# Substitutions in a nanobody designed against HpcH/HpaI aldolase

The target is an HpcH/HpaI aldolase from Actinomycetes, or possibly one domain of it.

Target sequence: MRKPAADTLRVSNTVLDVLKRGDVATALSIRLVRTPEIVLLARSAGFDAVFVDLEHSTITDDATSQINMTALAAGITPLIHVRSAYAETIGAGLDGGALGIIVPHVDSVEDAEAAVKAARYAPRGERGISSALPFFDFRAVQPEAATAAVDAATLVIAMVESQTALDRIDEIAAVDGVDVLLVGANDLTADIGVPGHHGSPEAWAAYRRVIGAAEAAGKFAGIGGVPIEGGVLREVIQAGMRFVSAGPEIRHLGRAVTAWNHEVRSAM

The site comprises the target helix bearing I211 to A217, the following loop residues G218 and K219, and strand residue F220. Nearby lie a helical stretch ending at R21, and loop residues G22, R124 and D179. The binder is a 115-residue nanobody, numbered sequentially rather than by an antibody scheme.

Starting nanobody: EVQLVESGGGLVQTGDSLRLSCAASGSRFGAFTMAWFRQAPGKQRELVARVGRSGRTHYADFAKVRFTISRDTAKQTVYLQMSSLRPEDTAVYYCAVIILRDYYWGQGTQVTVSS

Computed backbone of the complex, before any changes:
């Protein structure tokens, strides 16, 4: 029999493909829509990823898995924004179809290592092995090949949103198994004393610090929470941000329907 | 296709300086971290230094004082300036491009430091 494709067993991750080309990956946060159609909307809009925000929503694990399995079928990278690096549900979320985790409030090497421990298989971490995973249509595959393929496709994204994290960013960036340092711009600007001033010199110093640390470690920087208006988002992308969150779907919906209603009413 | 070509190796005396160069071909290398590694006979390949797109550097402990990594983005070239060379610096020096967990290696250049 010919050598099977199992030597090249691969789980596709659109975000990894985009990042490895040197391009910008875009993601849509999900906070209210509990049904898989949001994935199709994100795909038609051209997003590379969706992520269910388990920190700031009441979306259940079941709904999250249905969204994530639909994303796998649609060719969009499904991620979960977990409650913490220590959340006991990370393993179930990953086995339910997520190709990575976004970990809030990573302030130390310990937090980053906990995230890696939870998301990666031995010897890199402690993620439990399952014999039935959605990445392989629940078919039996050799465990060594399956864990290697899933690890290669799984993202660990550490959110940087405090001065404490900035003070330690080189150490956090160096943690083996962390792939992206994601600036949470709203929490970060608040923590460094310039809440909401995303274009301030203080905010820019923080952005450059994170970009530099990620690049020196051979990794990527990202950002979320910066409005598209005002030019700051374009500038941080030019400076080196590569994973960019559009924020939650409900904010975009709310803005669009409000603008439409205002235009109709102003036509009187 | 990615290709890295190292140059500047050779035989030198203890205390000498030497500058290694690595030219990269490929449209995207300027966007990623570049590094120097070395491998002494019978030993594992070890990091010497890394430099990111923005110029931010990281050095192994043994290299912090005596070695300097730099890059010229326009020429797609990374350099390693080595000073106060010692016999224990004798190794094949490899250039690399690092993209997360993927490493792209050059052929290596021999550096030999005699007593």
């Amino acid at each position: 029999m010919r050598k099977p494709a199992a030597d090249t067993l691969r789980v596709s991750n659109t975000v990894l493909d985009v990042l490895k080309r040197g391009d910008v990956a875009t993601a849509l946060s999900i906070r209210l829509v509990r049904t898989p159609e949001i994935v199709l909307l994100a795909r038609s809009a051209g997003f590379d990823a969706v992520f269910v925000d388990l920190e700031h929503s009441t979306i259940t694990d079941d709904a999250t898995s249905q969204i994530n399995m639909t994303a796998l079928a649609a060719g969009i990278t499904p991620l979960i924004h977990v409650r913490s690096a220590y959340a006991e549900t990370i393993g179930a979320g990953l086995d339910g179809g997520a190709l990575g985790i976004i970990v809030p409030h990573v302030d130390s090497v310990e937090d980053a290592e906990a995230a890696v421990k939870a998301a990666r298989y031995a010897p890199r971490g402690e993620r439990g092995i399952s014999s039935a995973l959605p990445f392989f249509d629940f078919r039996a595959v050799q465990p060594e090949a399956a864990t290697a393929a899933v690890d290669a496709a799984t993202l660990v994204i550490a959110m940087v949103e405090s001065q404490t994290a900035l003070d330690r960013i080189d150490e956090i960036a160096a943690v083996d198994g962390v792939d992206v340092l994601l600036v949470g711009a709203n929490d970060l600007t608040a923590d460094i004393g310039v809440p909401g001033h995303h274009g301030s010199p203080e905010a820019w110093a923080a952005y450059r610090r994170v970009i530099g640390a990620a690049e020196a470690a051979g990794k990527f920087a990202g950002i979320g929470g910066v409005p598209i208006e005002g030019g700051v988002l374009r500038e941080v992308i030019q400076a080196g941000m590569r994973f960019v969150s559009a924020g939650p779907e409900i904010r975009h919906l709310g803005r669009a329907v409000t603008a439409w209603n205002h235009e109709v009413r102003s036509a009187m | 296709e990615v290709q890295l070509v190292e140059s500047g190796g050779g035989l030198v005396q203890t205390g000498d300086s030497l500058r290694l160069s690595c030219a990269a071909s490929g449209s995207r290398f300027g966007a990623f971290t570049m590094a120097w590694f070395r491998q002494a006979p019978g030993k594992q390949r070890e990091l010497v230094a890394r430099v990111g797109r923005s110029g931010r550097t990281h050095y192994a402990d043994f290299a912090k004082v005596r070695f300097t990594i730099s890059r010229d983005t326009a020429k797609q070239t990374v350099y390693l300036q080595m000073s106060s060379l010692r016999p224990e610096d004798t190794a094949v020096y490899y250039c690399a491009v690092i993209i997360l967990r993927d490493y792209y290696w050059g052929q290596g250049t021999q550096v030999t430091v005699s007593s």

All structures and outcomes here are computed, and none has been checked by experiment. Each trial is compared with the parent sequence, the best design up to that point.

## Trial 1: L100F

L100F, in CDR3, is strongly disfavored by the calculation. The parent's leucine rests against target D179, K219 and F220, and its backbone hydrogen-bonds to that of target G218. The variant cannot be placed reliably, perhaps because a rigid ring fits this space poorly.

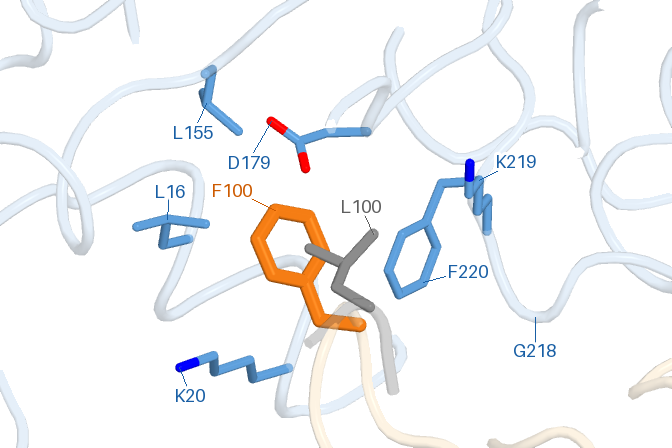
L100F near target D179, K219 and F220, with the old side chain gray, the new one orange and target residues blue. In every panel, a dashed line is a polar contact in that particular model; the discussion ignores those that don't recur across predictions.

## Trial 2: R28F/R101L/D102E

R28F in CDR1, with R101L/D102E in CDR3, is expected to reduce affinity greatly. The original residues form salt bridges with target D23, D179 and K20, respectively. Both arginine charges disappear and the acid lengthens, but with no dependable model the individual effects are unknown.

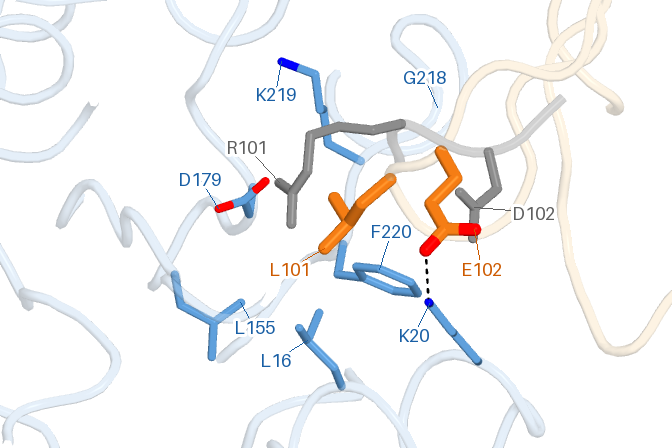
R101L/D102E near target K20, D179 and F220.

## Trial 3: R101Q

The calculation disfavors R101Q in CDR3. Besides pairing with target D179, the arginine hydrogen-bonds to the backbone of target A152, though it lies near the like charges of target R120 and R124. The variant's placement is uncertain; arginine's reach and charge may outweigh that repulsion.

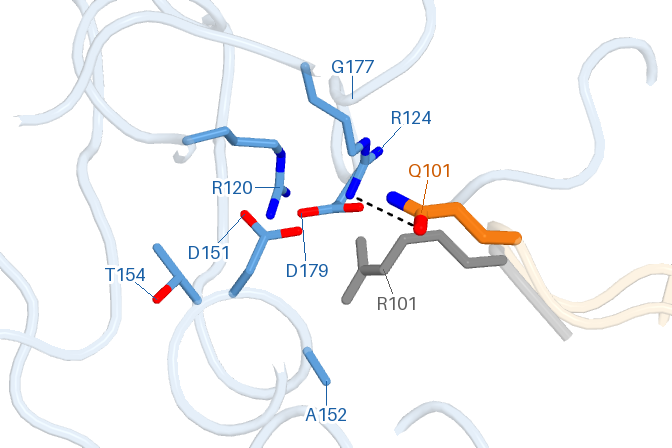
R101Q near target R120, R124, A152 and D179.

## Trial 4: I98S

I98S, also in CDR3, is expected to reduce affinity. Isoleucine lies against target G218, and the serine variant finds no convincing position. A small polar side chain probably covers this glycine less well.

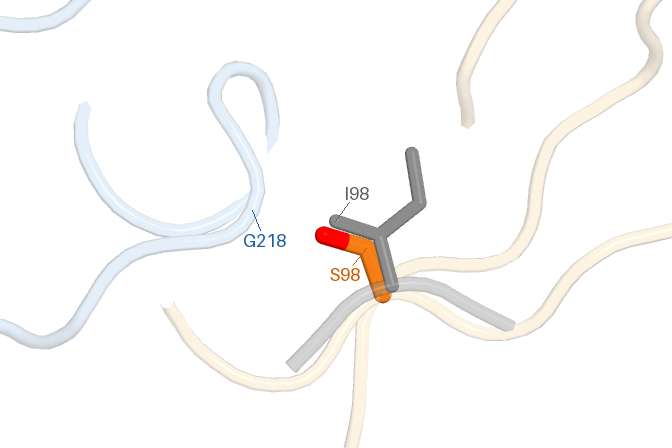
I98S beside target G218.

## Trial 5: G52E

In CDR2, G52E is heavily disfavored. The glycine only grazes target E215 and A216. No reliable complex emerges, but glutamate would plausibly crowd the helix and bring negative charge toward target E215.

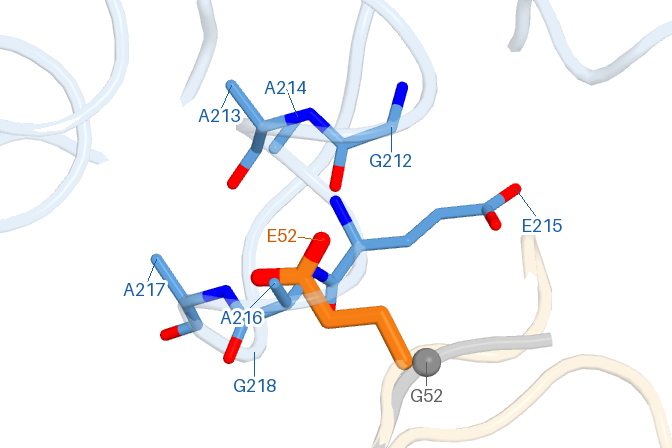
G52E laid onto the parent's pose, near target E215 and A216.

## Trial 6: G52A/R53P/R56S

The CDR2 combination G52A/R53P/R56S is disfavored by the calculation. In the parent, R53 pairs with target E215, while R56 pairs with target D170 and lies across target G212 and A216. The variant, whose placement is unresolved, removes both charges and adds bulk at position 52, so no single cause can be assigned.

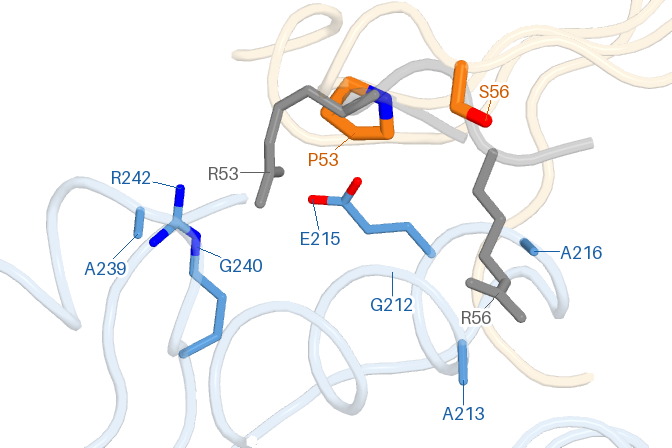
R53P/R56S near target G212, E215 and A216.

## Trial 7: F32L/S54L/I99L

Affinity is expected to fall with F32L/S54L/I99L, which spans all three CDRs. Binder F32 and I99 both contact target F220, and S54 hydrogen-bonds to target E215. Leucine cannot reproduce serine's side-chain bond, but the variant yields no trustworthy model to test that explanation.

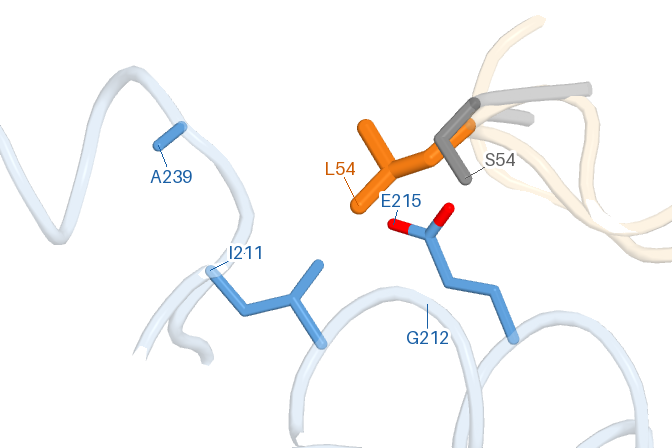
S54L laid onto the parent's pose, near target I211, E215 and A239.

## Trial 8: T33R/R50Y/R56L

T33R in CDR1, with R50Y/R56L in CDR2, is strongly disfavored. Binder T33 hydrogen-bonds to the backbone of target E215 and G218, R50 skims target A216 and A217, and R56 pairs with target D170. Arginine may be too long for threonine's close approach, although the variant's position is uncertain and the substitutions are not separated.

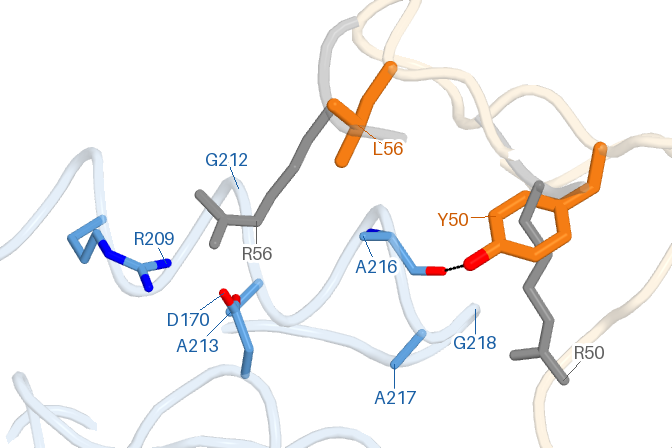
R50Y/R56L near target D170, A216 and A217.

## Trial 9: R53P

Alone, R53P in CDR2 leaves predicted affinity about the same. Proline still touches target E215, losing the salt bridge and backbone hydrogen bond but also the like-charge approach to target R242. Binder F32 gains contact with target R21. These changes may offset one another, and the parent sequence stands.

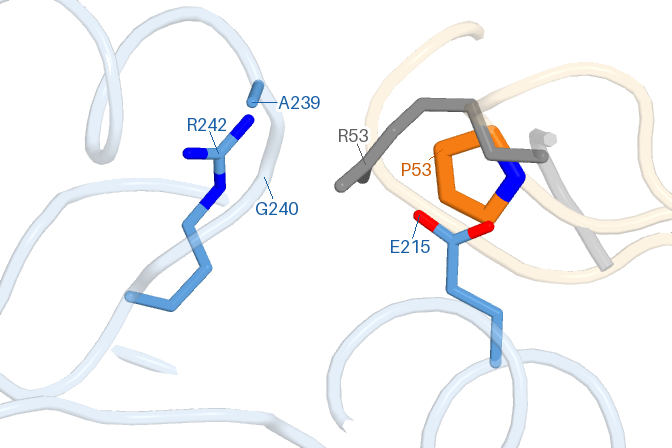
R53P near target E215 and R242.

## Trial 10: F32I/S54N/I99L

The calculation is indifferent to F32I/S54N/I99L, one substitution in each CDR. Residue 32 shifts from target G22 and F220 to E215, while binder F29 takes up contact with target R21 and G22. N54 lacks serine's bonds to target E215, and L99 preserves contact with target K20 and F220. The rearrangement apparently compensates for the losses, but is not carried forward.

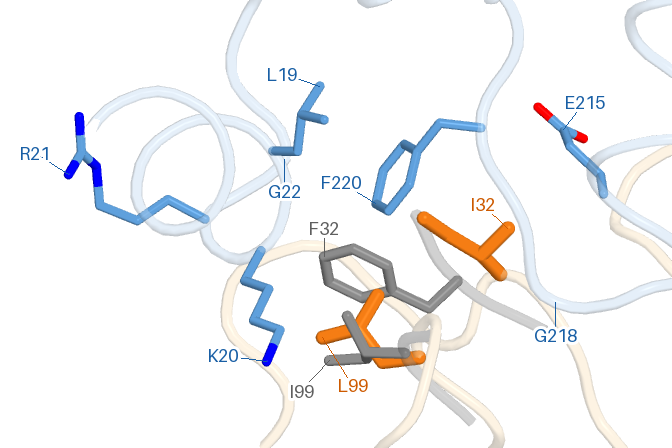
F32I/I99L near target K20, G22, E215 and F220.

## Trial 11: Y103R

Y103R, in CDR3, is favored by the calculation and enters the parent sequence. Neither residue makes lasting contact with the target, so the contacts do not explain the gain. An indirect effect on loop shape or overall charge is possible.

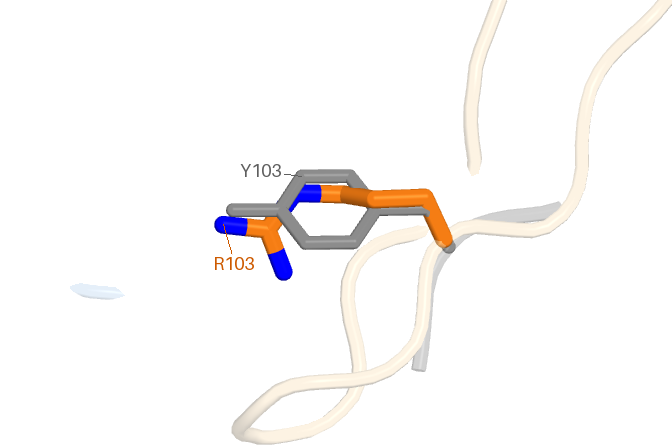
Y103R, with no target residue close enough to draw.

## Trial 12: R50W

R50W, in CDR2, is expected to reduce affinity. In the current parent, arginine hydrogen-bonds to the backbone of target A216; tryptophan touches that residue without the bond. Binder T33 and R56 also lose packing against target G218 and A216, respectively, suggesting that the bulky ring disturbs its neighbors.

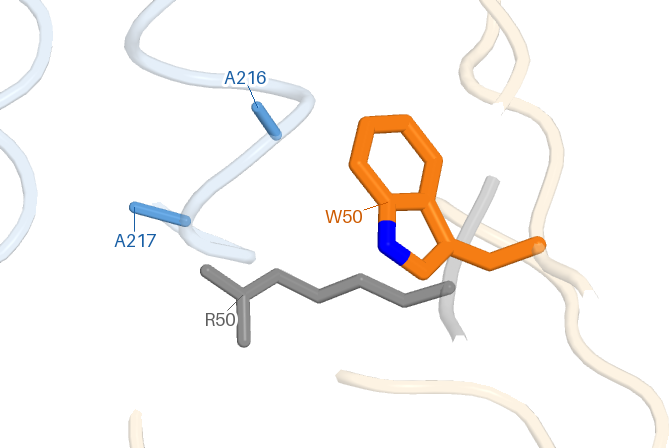
R50W beside target A216 and A217.

## Trial 13: A31R

Predicted affinity is essentially unchanged by A31R in CDR1, and it is not retained. Alanine has no persistent contact, whereas arginine hydrogen-bonds to the backbone of target G22 and pairs with target D23. The cost of desolvating and ordering a flexible, charged side chain may cancel these additions.

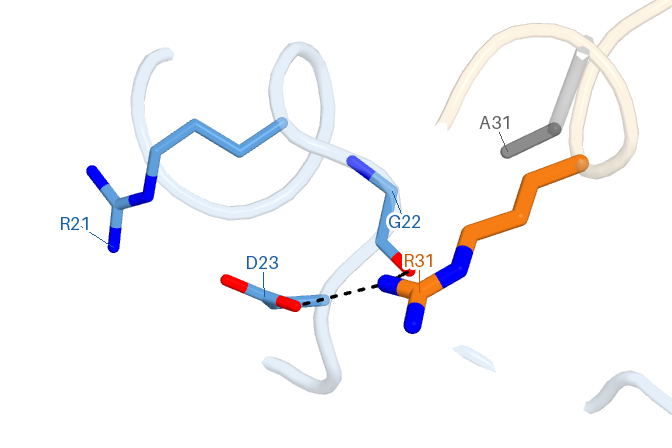
A31R near target R21, G22 and D23.

## Trial 14: R53P/R56G/H58N

R53P/R56G/H58N, all in CDR2, is expected to enhance affinity and becomes the parent sequence. Salt bridges with target E215 and D170 disappear, as do like-charge approaches to target R242 and R209. P53 rests on target E215, G56 makes no stable contact, and N58 brushes target A216. Binder S54 gains a hydrogen bond to the backbone of target A239. Reduced repulsion or a reshaped loop may help, but no substitution can take sole credit.

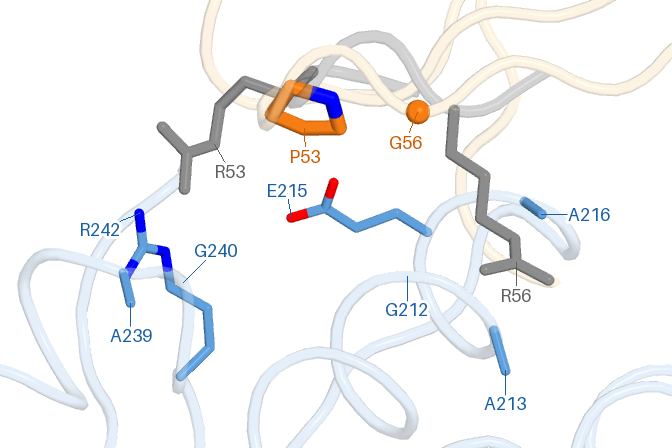
R53P/R56G near target E215, A216, A239 and R242.

## Trial 15: L100D

The calculation strongly disfavors L100D in CDR3. Aspartate keeps the backbone bond to target G218, but loses leucine's contact with target K219 and sets a negative charge beside target D179. Binder F32 also parts from target F220. Together with L100F, this suggests that the position needs both nonpolar character and a suitable shape.

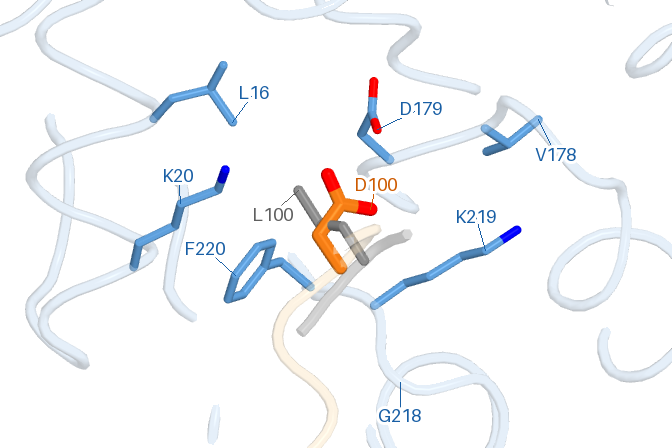
L100D near target D179, G218, K219 and F220.

## Trial 16: P53L/L100R/R101Y

A large drop in affinity is expected from P53L in CDR2 with L100R/R101Y in CDR3. In the parent, P53 contacts target E215, L100 contacts target D179, K219 and F220, and R101 now lies against target R124. No credible complex is obtained. Losing L100 is a likely contributor given the earlier trials, though it is not isolated here.

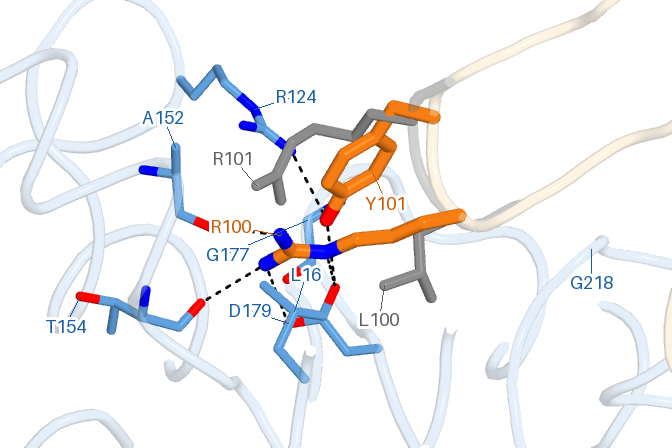
L100R/R101Y near target R124, D179 and G218.

## Trial 17: N58F

N58F, in CDR2, is favored by the calculation and is retained. Like asparagine, phenylalanine only lightly contacts target A216. Binder I99 regains contact with target K20, lost in trial 14, while R28 loses a hydrogen bond to the backbone of target R21. These distant changes do not clearly explain the gain.

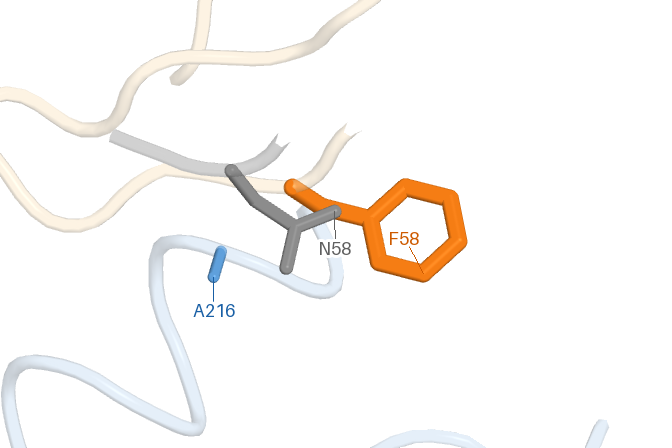
N58F beside target A216.

## The resulting design

The best design carries R53P/R56G/H58F/Y103R relative to the start. It is strongly favored over that sequence, although its predicted interface is only moderately confident.

Final nanobody: EVQLVESGGGLVQTGDSLRLSCAASGSRFGAFTMAWFRQAPGKQRELVARVGPSGGTFYADFAKVRFTISRDTAKQTVYLQMSSLRPEDTAVYYCAVIILRDRYWGQGTQVTVSS

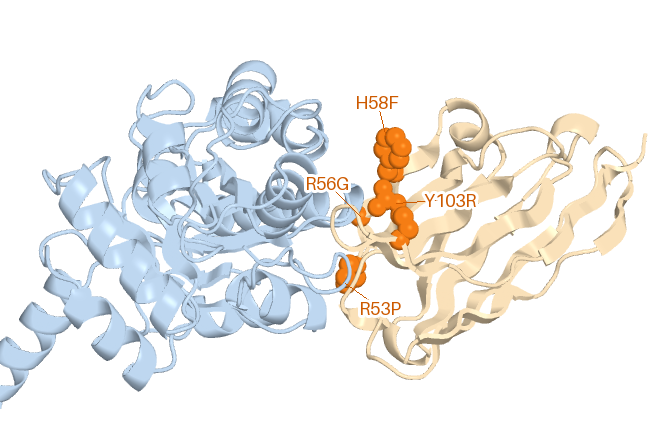
The final complex, with the target pale blue, the binder pale orange and side chains that differ from the start as orange spheres.

## What the target asks of a binder

The predictions favor nonpolar packing around target F220, supplied by binder F32, I99 and L100. Position 100 appears the most demanding: leucine is preferred to both phenylalanine and aspartate. Isoleucine is favored over serine at 98, and arginine over glutamine at 101. Binder D102 pairs with target K20, though it is never varied alone.

Along the target helix, the models place binder T33, R50 and S54 in hydrogen bonds with target E215 and A216. They favor glycine over glutamate at 52 and arginine over tryptophan at 50, which argues against crowding this surface. P53 with G56 is favored as part of a combined change, while F58 and R103 help for reasons that remain unclear.

The predictions chiefly discourage an acid or aromatic ring at 100, a small polar residue at 98, and added bulk at 50 or 52. Extra salt bridges are no guarantee of improvement: adding one at 31 changes little, and CDR2 fares better in a variant that gives up those at 53 and 56.